# Editing a minibinder against an HxlR-family regulator

The target was an HxlR-family transcriptional regulator from Bacillales, possibly a single domain of the protein: MKFEPDLCRVEDALNIIVGKWKPIILLHLLQAGTQRFSELKSHMPGITQKMLTKQLRELEEEDIVVRKVYAQVPPKVEYSITEYGRTLEPILHAMHEWGTKHQAHREQKERNTKTILE

The starting design was a 93-residue minibinder: GSADLEALLSEYEDEYEDFVTLLELPEDDEATAEVRRALHAWVDSPEFVDMLEGMAEVLEELRAERGEDSEDTRFLASFLRSATAYYRARQAQ

Computed backbone of the complex, before any changes:
């Protein structure tokens, strides 16, 4: 298979999922389904209200997440991953698997360094 | 106590997101007219005023426990100001 970096659409995918929060948001929505804002926020220690709102609006703009608004009193807003957004699941899973392997690799490298110096 | 405070904060987080979502709706869009009517009914309800009063009480507790500059204190102060301003603007119409 030929790979041409300047014709590769990897940048387009990265523009959607780059950052600390978007992959985490998507993984929670994939696993838990429809969520209220506070439910999502509870899984992401350190995220501010303003930042989570910004992340969700960006994902909505890309048709990855849908915001459902219920016309009731009081009103209710919920978030879900779209069918299109689900196509990111294998990619996010592969990124998670690789991150796990990389952390294990770093830990082994640190152990080997300490053994040599002792 | 602290468990009650965290539960109330979570509830206000959802209510804030609901509130700002409705503020983002186009004013002259027929597709969102029903949701806009629900927003106005909520703001006009006695439950909305009860929420403002409850937020004011919780805000005093947050200031005492976590200080003026904590994230939760700043969040709730901002929400209370915005919701109060919106309520007052509707009463003036």
């Amino acid at each position: 298979m030929k790979f041409e970096p300047d014709l590769c659409r990897v940048e387009d995918a990265l523009n959607i999922i780059v950052g600390k929060w978007k992959p985490i948001i998507l993984l929670h929505l994939l696993q838990a389904g429809t969520q209220r804002f506070s439910e999502l926020k509870s899984h992401m220690p350190g995220i501010t209200q303003k930042m989570l709102t910004k992340q969700l609006r960006e994902l909505e703009e890309e048709d990855i997440v849908v915001r459902k608004v219920y016309a009731q009193v009081p009103p209710k807003v919920e978030y879900s991953i779209t069918e299109y957004g689900r196509t990111l699941e294998p990619i996010l899973h592969a990124m998670h698997e690789w991150g796990t392997k990389h952390q294990a690799h770093r830990e082994q490298k640190e152990r080997n360094t300490k053994t040599i110096l002792e | 106590g602290s468990a009650d405070l965290e539960a109330l904060l979570s509830e206000y987080e959802d209510e804030y997101e609901d509130f700002v979502t409705l503020l983002e709706l186009p004013e002259d869009d027929e597709a969102t007219a029903e949701v806009r009517r629900a927003l106005h009914a909520w703001v006009d309800s006695p439950e909305f005023v009860d929420m403002l009063e409850g937020m004011a009480e919780v805000l005093e507790e947050l200031r005492a426990e976590r200080g003026e500059d904590s994230e939760d204190t700043r969040f709730l102060a901002s929400f209370l100001r915005s919701a109060t301003a919106y309520y007052r603007a509707r009463q003036a119409q």

The site combined a helical patch of the target (F37, S38, K41, Q49, T53, R57) with strands and loops carrying R36, T48 and the stretch from R67 to Y79. The binder's helix 1 offered a row of acidic side chains, helix 2 lay against the target's V69 to P75, and helix 4 reached its T48 and Q49.

Each variant was made from, and compared with, the best design so far, called the template. All structures and binding effects here came from computation, not measurement.

## E17->W

The binder's E17, in helix 1, rested against the target's F37 and Y79, hydrogen-bonded to T53 and Y79, and formed a salt bridge with R57. Replacing it with tryptophan was predicted to destabilize the complex. The ring touched F37, T53, R57 and R67 but made none of the polar bonds, suggesting that bulk was a poor substitute for a carboxylate here.

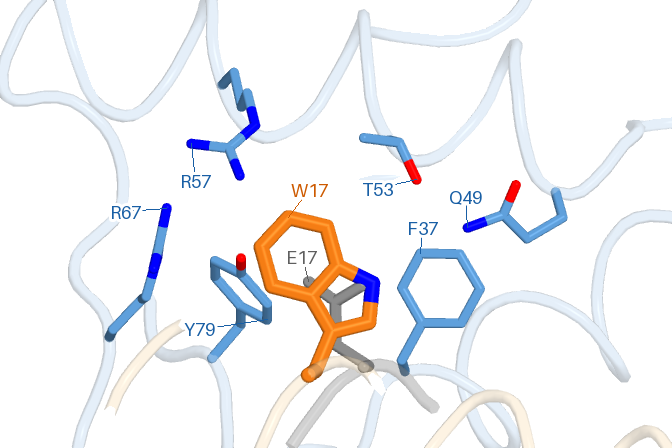
E17->W near the target's F37, T53, R57 and Y79, with the old side chain gray, the new one orange and target residues blue. Each close-up shows one of several predicted models, with close polar atoms joined by dashes; the text follows the consensus of the predictions, so the two can differ.

## V35->P

In helix 2, the binder's V35 sat against the target's V69 and A71. Proline here was predicted to stabilize the complex, and this variant became the template. P35 touched only A71, while the binder's A41 gained the target's V73 and its A38 lost Q72. Proline restricts the backbone, so it may have seated the helix more favorably.

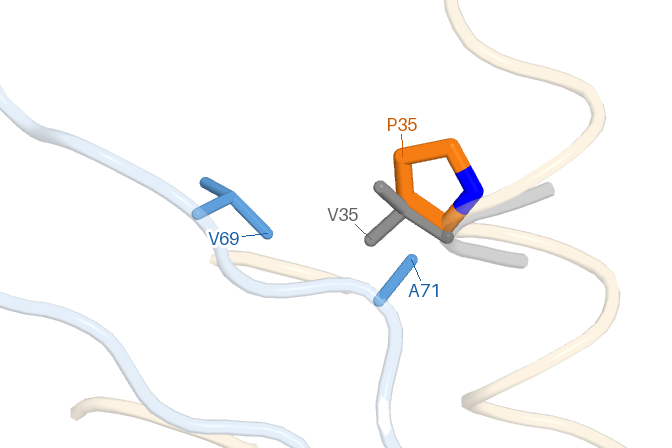
V35->P beside the target's V69 and A71.

## Y16->D

The binder's Y16, in helix 1, leaned on the target's Q49. With aspartate in its place, the prediction was a strongly destabilized complex. No reliable binding pose emerged, so there were no new contacts to interpret. Aspartate is a poor helix former and added charge to an already acidic helix, either of which could have mattered.

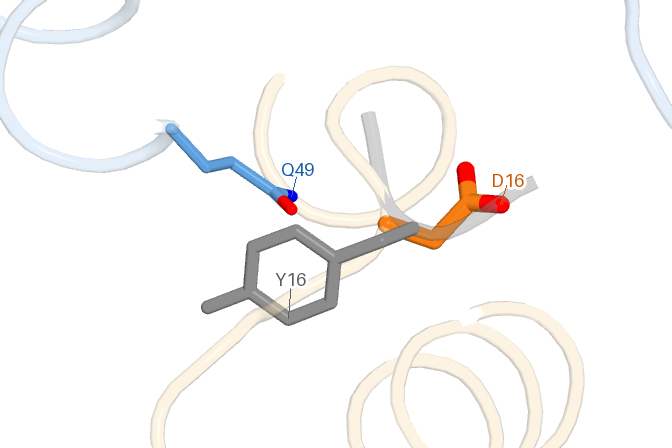
Y16->D with the target's Q49.

## S10->G + L22->V

Both edits fell in helix 1, where S10 grazed the target's S38 and L22 contacted its V69 and P75. Together they were predicted to stabilize the complex, and both joined P35 in the template.

G10 still only brushed S38, and V22 kept just P75. The binder also lost contacts from Y16 to Q49 and from E17 to Y79, along with E24's salt bridge to R57. These losses did not explain the gain, and neither edit could be credited alone.

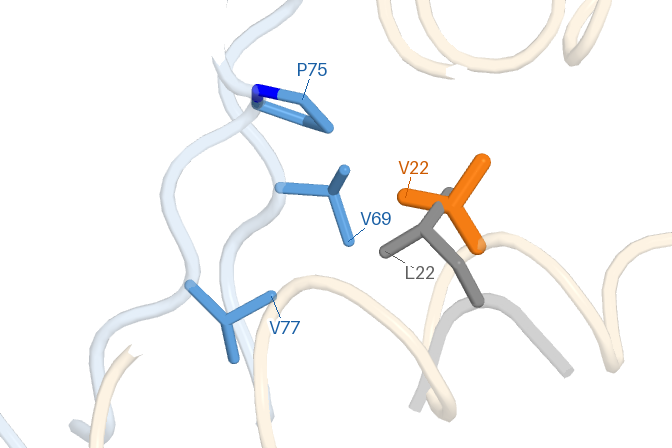
L22->V near the target's V69, P75 and V77.

## E13->A + F75->M

The binder's E13, in helix 1, touched the target's F37, K41 and Q49, forming a salt bridge with K41. Its F75, in helix 4, met Q49. Predicted stability hardly moved with this pair, and the template was kept. A13 made only a backbone hydrogen bond to Q49, while M75 preserved the contact there. The K41 salt bridge appeared dispensable, though contacts gained by the binder's Y16, E17 and D18 may have compensated.

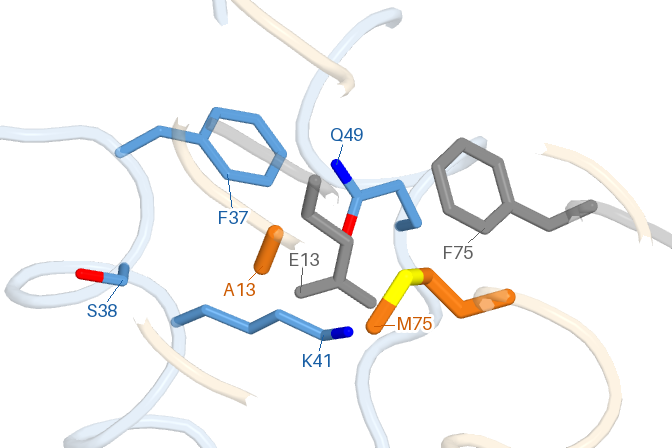
E13->A + F75->M among the target's F37, S38, K41 and Q49.

## D18->S + P35->F

From helix 1, D18 formed a salt bridge with the target's R36, touched P75 and K76, and hydrogen-bonded to the backbone of V77. The binder's P35 by then contacted both V69 and A71. The edits left the complex about as stable in the prediction and were not kept. S18 gave up the salt bridge and bonded to P75's backbone instead, while F35 spread across the target's V69, Y70 and A71. A loss at one position may have offset a gain at the other.

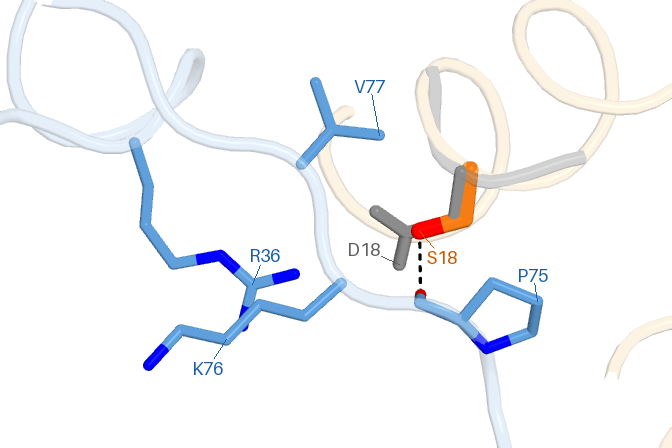
D18->S near the target's R36, P75, K76 and V77.

## E17->K + E34->I

The binder's E17 touched the target's F37 and made polar bonds to T53, Y79 and R57, whereas E34, in helix 2, only skimmed A71. This combination was predicted to destabilize the complex. K17 kept F37 and T53 but lost Y79 and R57, and I34 settled against A71. A positive charge near R57 was the likelier culprit, consistent with the tryptophan result, although this variant did not isolate it.

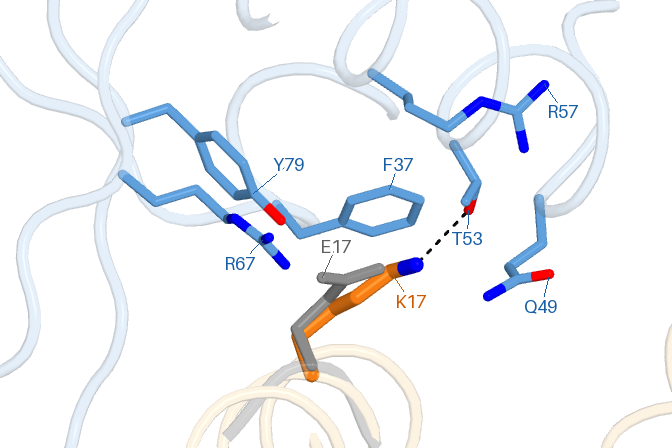
E17->K near the target's F37, T53, R57 and Y79.

## D18->E + W42->F

The binder's D18 engaged the target's R36 and P75 through V77, and its W42, in helix 2, lay across P74 and P75. Although both edits were conservative, they were predicted to destabilize the complex substantially. E18 retained the salt bridge and backbone hydrogen bond, but F42 reached only P74. Prolines stack well against broad aromatic rings, so the smaller ring was a plausible cause, though the longer acid could also have contributed.

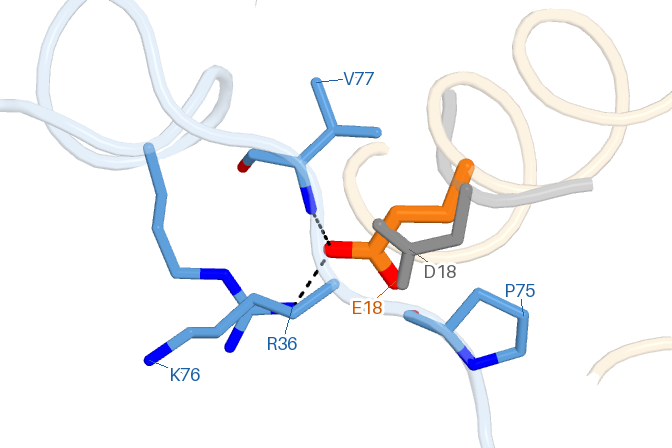
D18->E with the target's R36, P75, K76 and V77.

## E71->L

In helix 4, the binder's E71 rested on the target's T48. A large destabilization of the complex was predicted for leucine. L71 had no lasting contact with the target, and helix 1 contacts rearranged, with E13 losing the target's F37. Glutamate's reach or polarity may have helped position this edge of the interface, but the modest lost contact did not fully explain so large an effect.

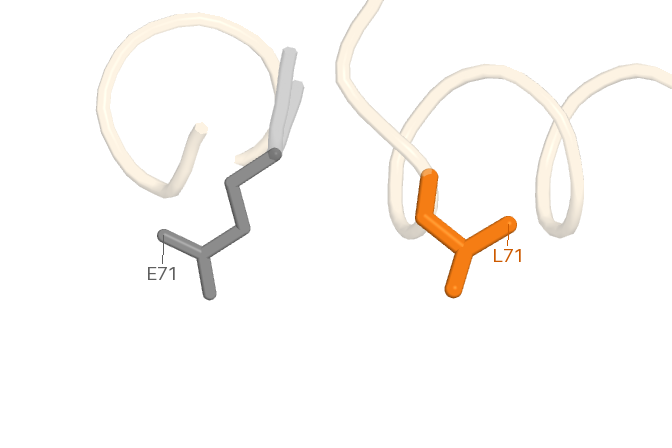
E71->L, with the old binder laid onto the new pose and no target residue close enough to draw.

## A38->M + W42->L

These helix 2 residues faced a target loop, A38 against A71 and W42 against P74 and P75. The variant was predicted to destabilize the complex severely. Neither new side chain held a contact, and the pose shifted: the binder's P35 left V69 and A71, while its E6 picked up K41, T48 and Q49. Crowding at position 38, loss of the large ring at 42, or both could have dislodged the helix.

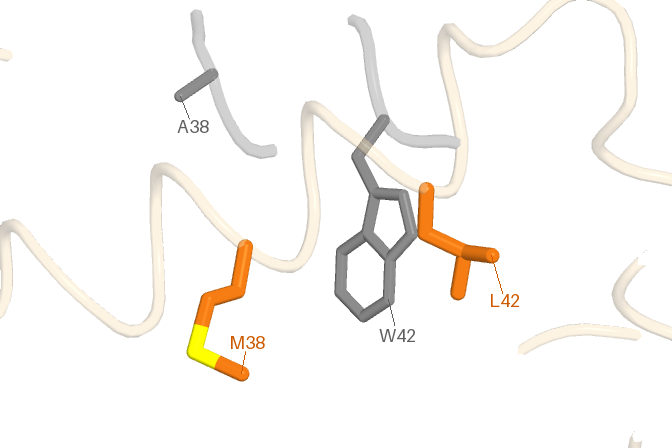
A38->M + W42->L, with the old binder overlaid on the new pose and no target residue near enough to show.

## E34->A

The binder's E34 made only glancing contact with the target's A71. Trimming it to alanine had essentially no predicted effect on the complex, so the template stood. A34 was just as marginal a partner for A71, suggesting that the glutamate contributed little.

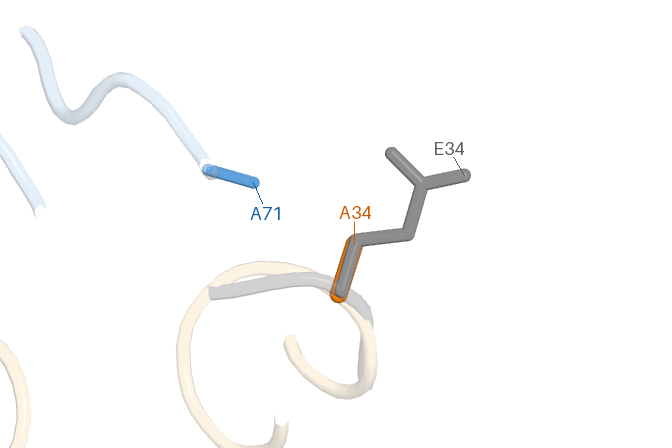
E34->A beside the target's A71.

## G10->Q + F75->H

In the template, G10 brushed the target's S38 and F75 lay against its Q49. Predicted stability fell sharply when both were replaced. Q10 remained peripheral, H75 made no persistent contact, and the binder's E17 lost its hydrogen bond to T53. The more polar histidine may have served less well than phenylalanine or methionine, but a cost from replacing glycine could not be excluded.

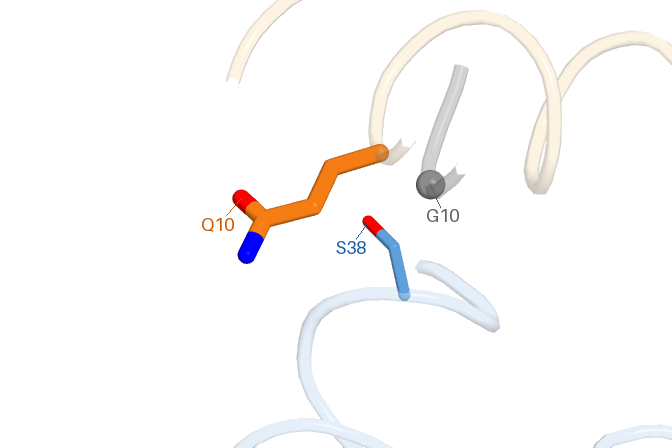
G10->Q next to the target's S38.

## E13->D + E71->V

The binder's E13 contacted the target's F37, K41 and Q49, and its E71 touched T48. These edits were predicted to leave the complex much less stable. D13 kept F37 and the K41 salt bridge but traded Q49 for S38. V71 lost T48, and the binder's F75 came away from Q49. Since leucine alone at 71 had been costly, another hydrophobic replacement there was the leading suspect.

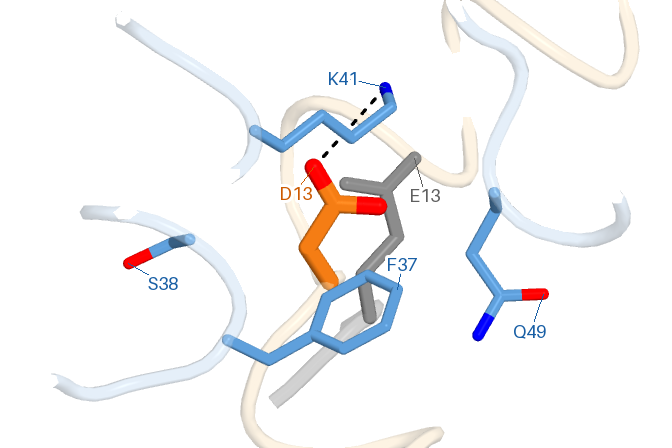
E13->D among the target's F37, S38, K41 and Q49.

## F75->M

This edit revisited the binder's F75, which touched the target's Q49, without changing E13. The complex was predicted to be about as stable as before, and phenylalanine stayed. M75 maintained the Q49 contact, so an aromatic ring seemed unnecessary. The result also suggested that the earlier E13->A edit had been close to neutral.

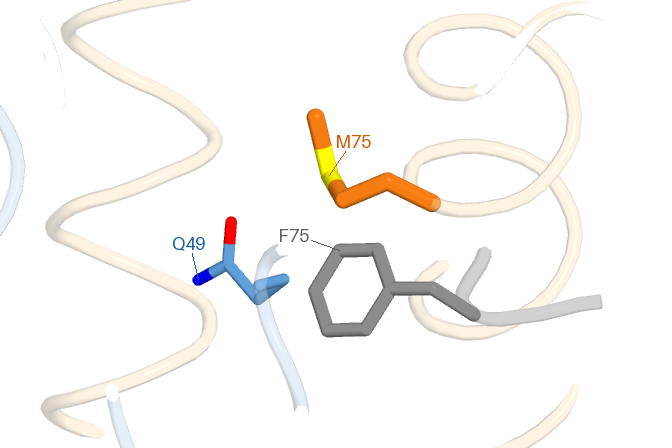
F75->M against the target's Q49.

## V22->L + P35->V

The binder's V22 touched the target's P75, and its P35 touched V69 and A71. Restoring both starting residues, with G10 left in place, was predicted to destabilize the complex greatly. L22 had no consistent target contact, while V35 met the same partners as proline. The result fitted proline's earlier benefit and hinted that valine helped at 22, without separating their shares.

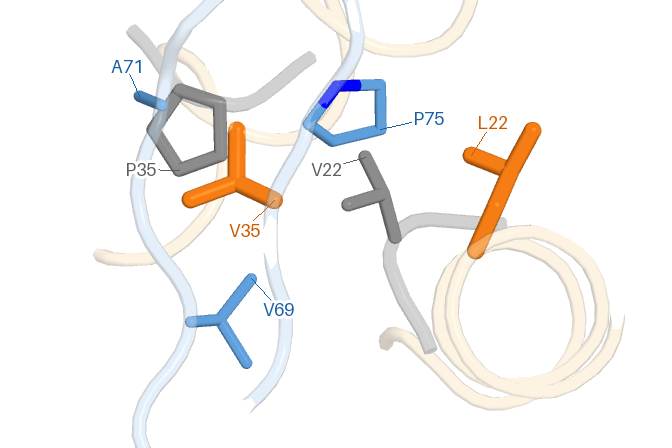
V22->L + P35->V near the target's V69, A71 and P75.

## D28->G

The binder's D28 sat in a loop with no regular target contact. Glycine neither stabilized nor destabilized the predicted complex appreciably, and it was not adopted. G28 also stayed off the target, and the loop presumably tolerated the extra flexibility.

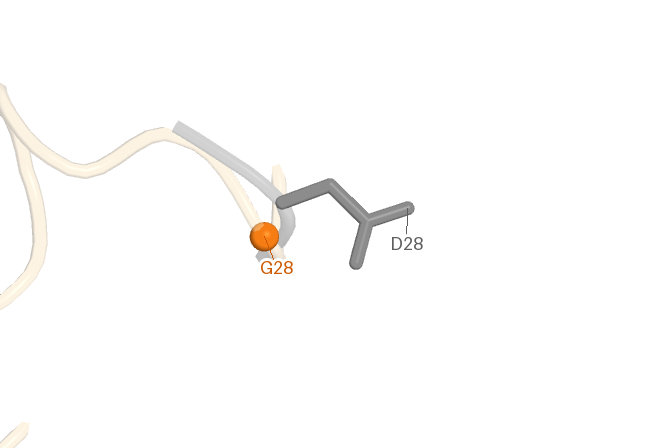
D28->G, with no target residue close enough to draw.

## R74->Q

Although it lay in helix 4, the binder's R74 had no sustained contact with the target. Predicted stability was much the same with glutamine, leaving the template unchanged. Q74 did not engage the target either, so this charge appeared to matter little.

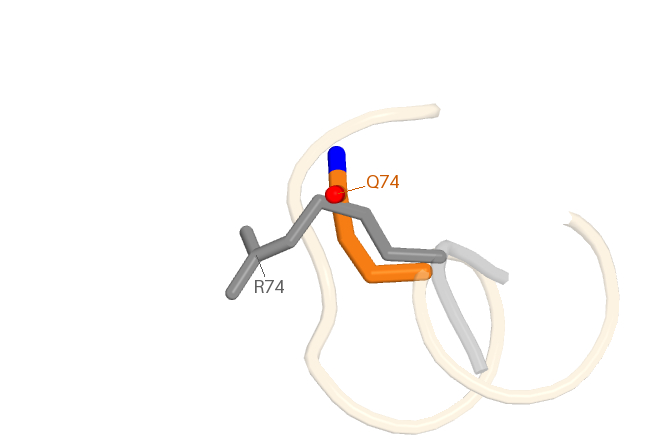
R74->Q, with no target residue within drawing range.

## The resulting design

The best design overall carried S10->G + L22->V + V35->P: GSADLEALLGEYEDEYEDFVTVLELPEDDEATAEPRRALHAWVDSPEFVDMLEGMAEVLEELRAERGEDSEDTRFLASFLRSATAYYRARQAQ

It was predicted to form a more stable complex than the starting design, with a confidently modelled interface.

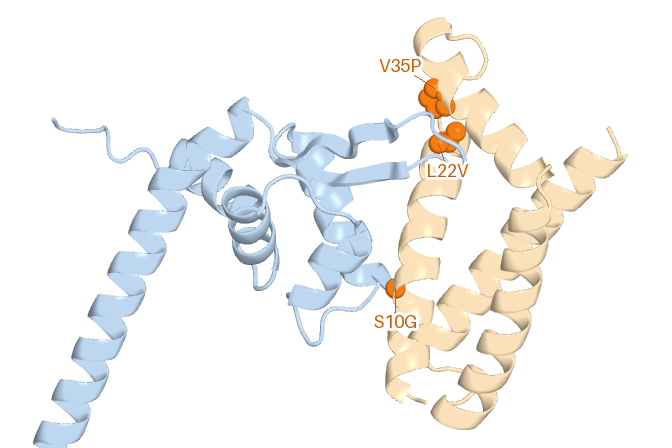
The whole final complex, with the target pale blue, the binder pale orange and side chains that differ from the start as orange spheres.

## What this target wants from a binder

The predictions favored an acidic helix 1 facing the target's arginines. The clearest case was the binder's E17, which bonded to T53, R57 and Y79; variants with tryptophan or lysine there fared worse. Binder residues D14 and D18 paired with R36, and E24 with R67, though D14 and E24 were never edited. Variants lacking the salt bridge from E13 or D18 held level.

Against the target's V69 to P75, the predictions favored compact residues beside one broad ring: the binder's P35, A38 and W42, with V22 nearby. Proline's benefit was shown by a single edit, whereas support for the others, and for G10, came from paired edits.

Near the target's T48 and Q49, they favored glutamate at binder position 71 and a sizeable nonpolar side chain, phenylalanine or methionine, at 75. They argued against aspartate in place of Y16, leucine at 71 and, less certainly, valine at 71, histidine at 75, a bulkier residue at 38 or a smaller one at 42. Binder positions 28, 34 and 74 tolerated the single edits tried.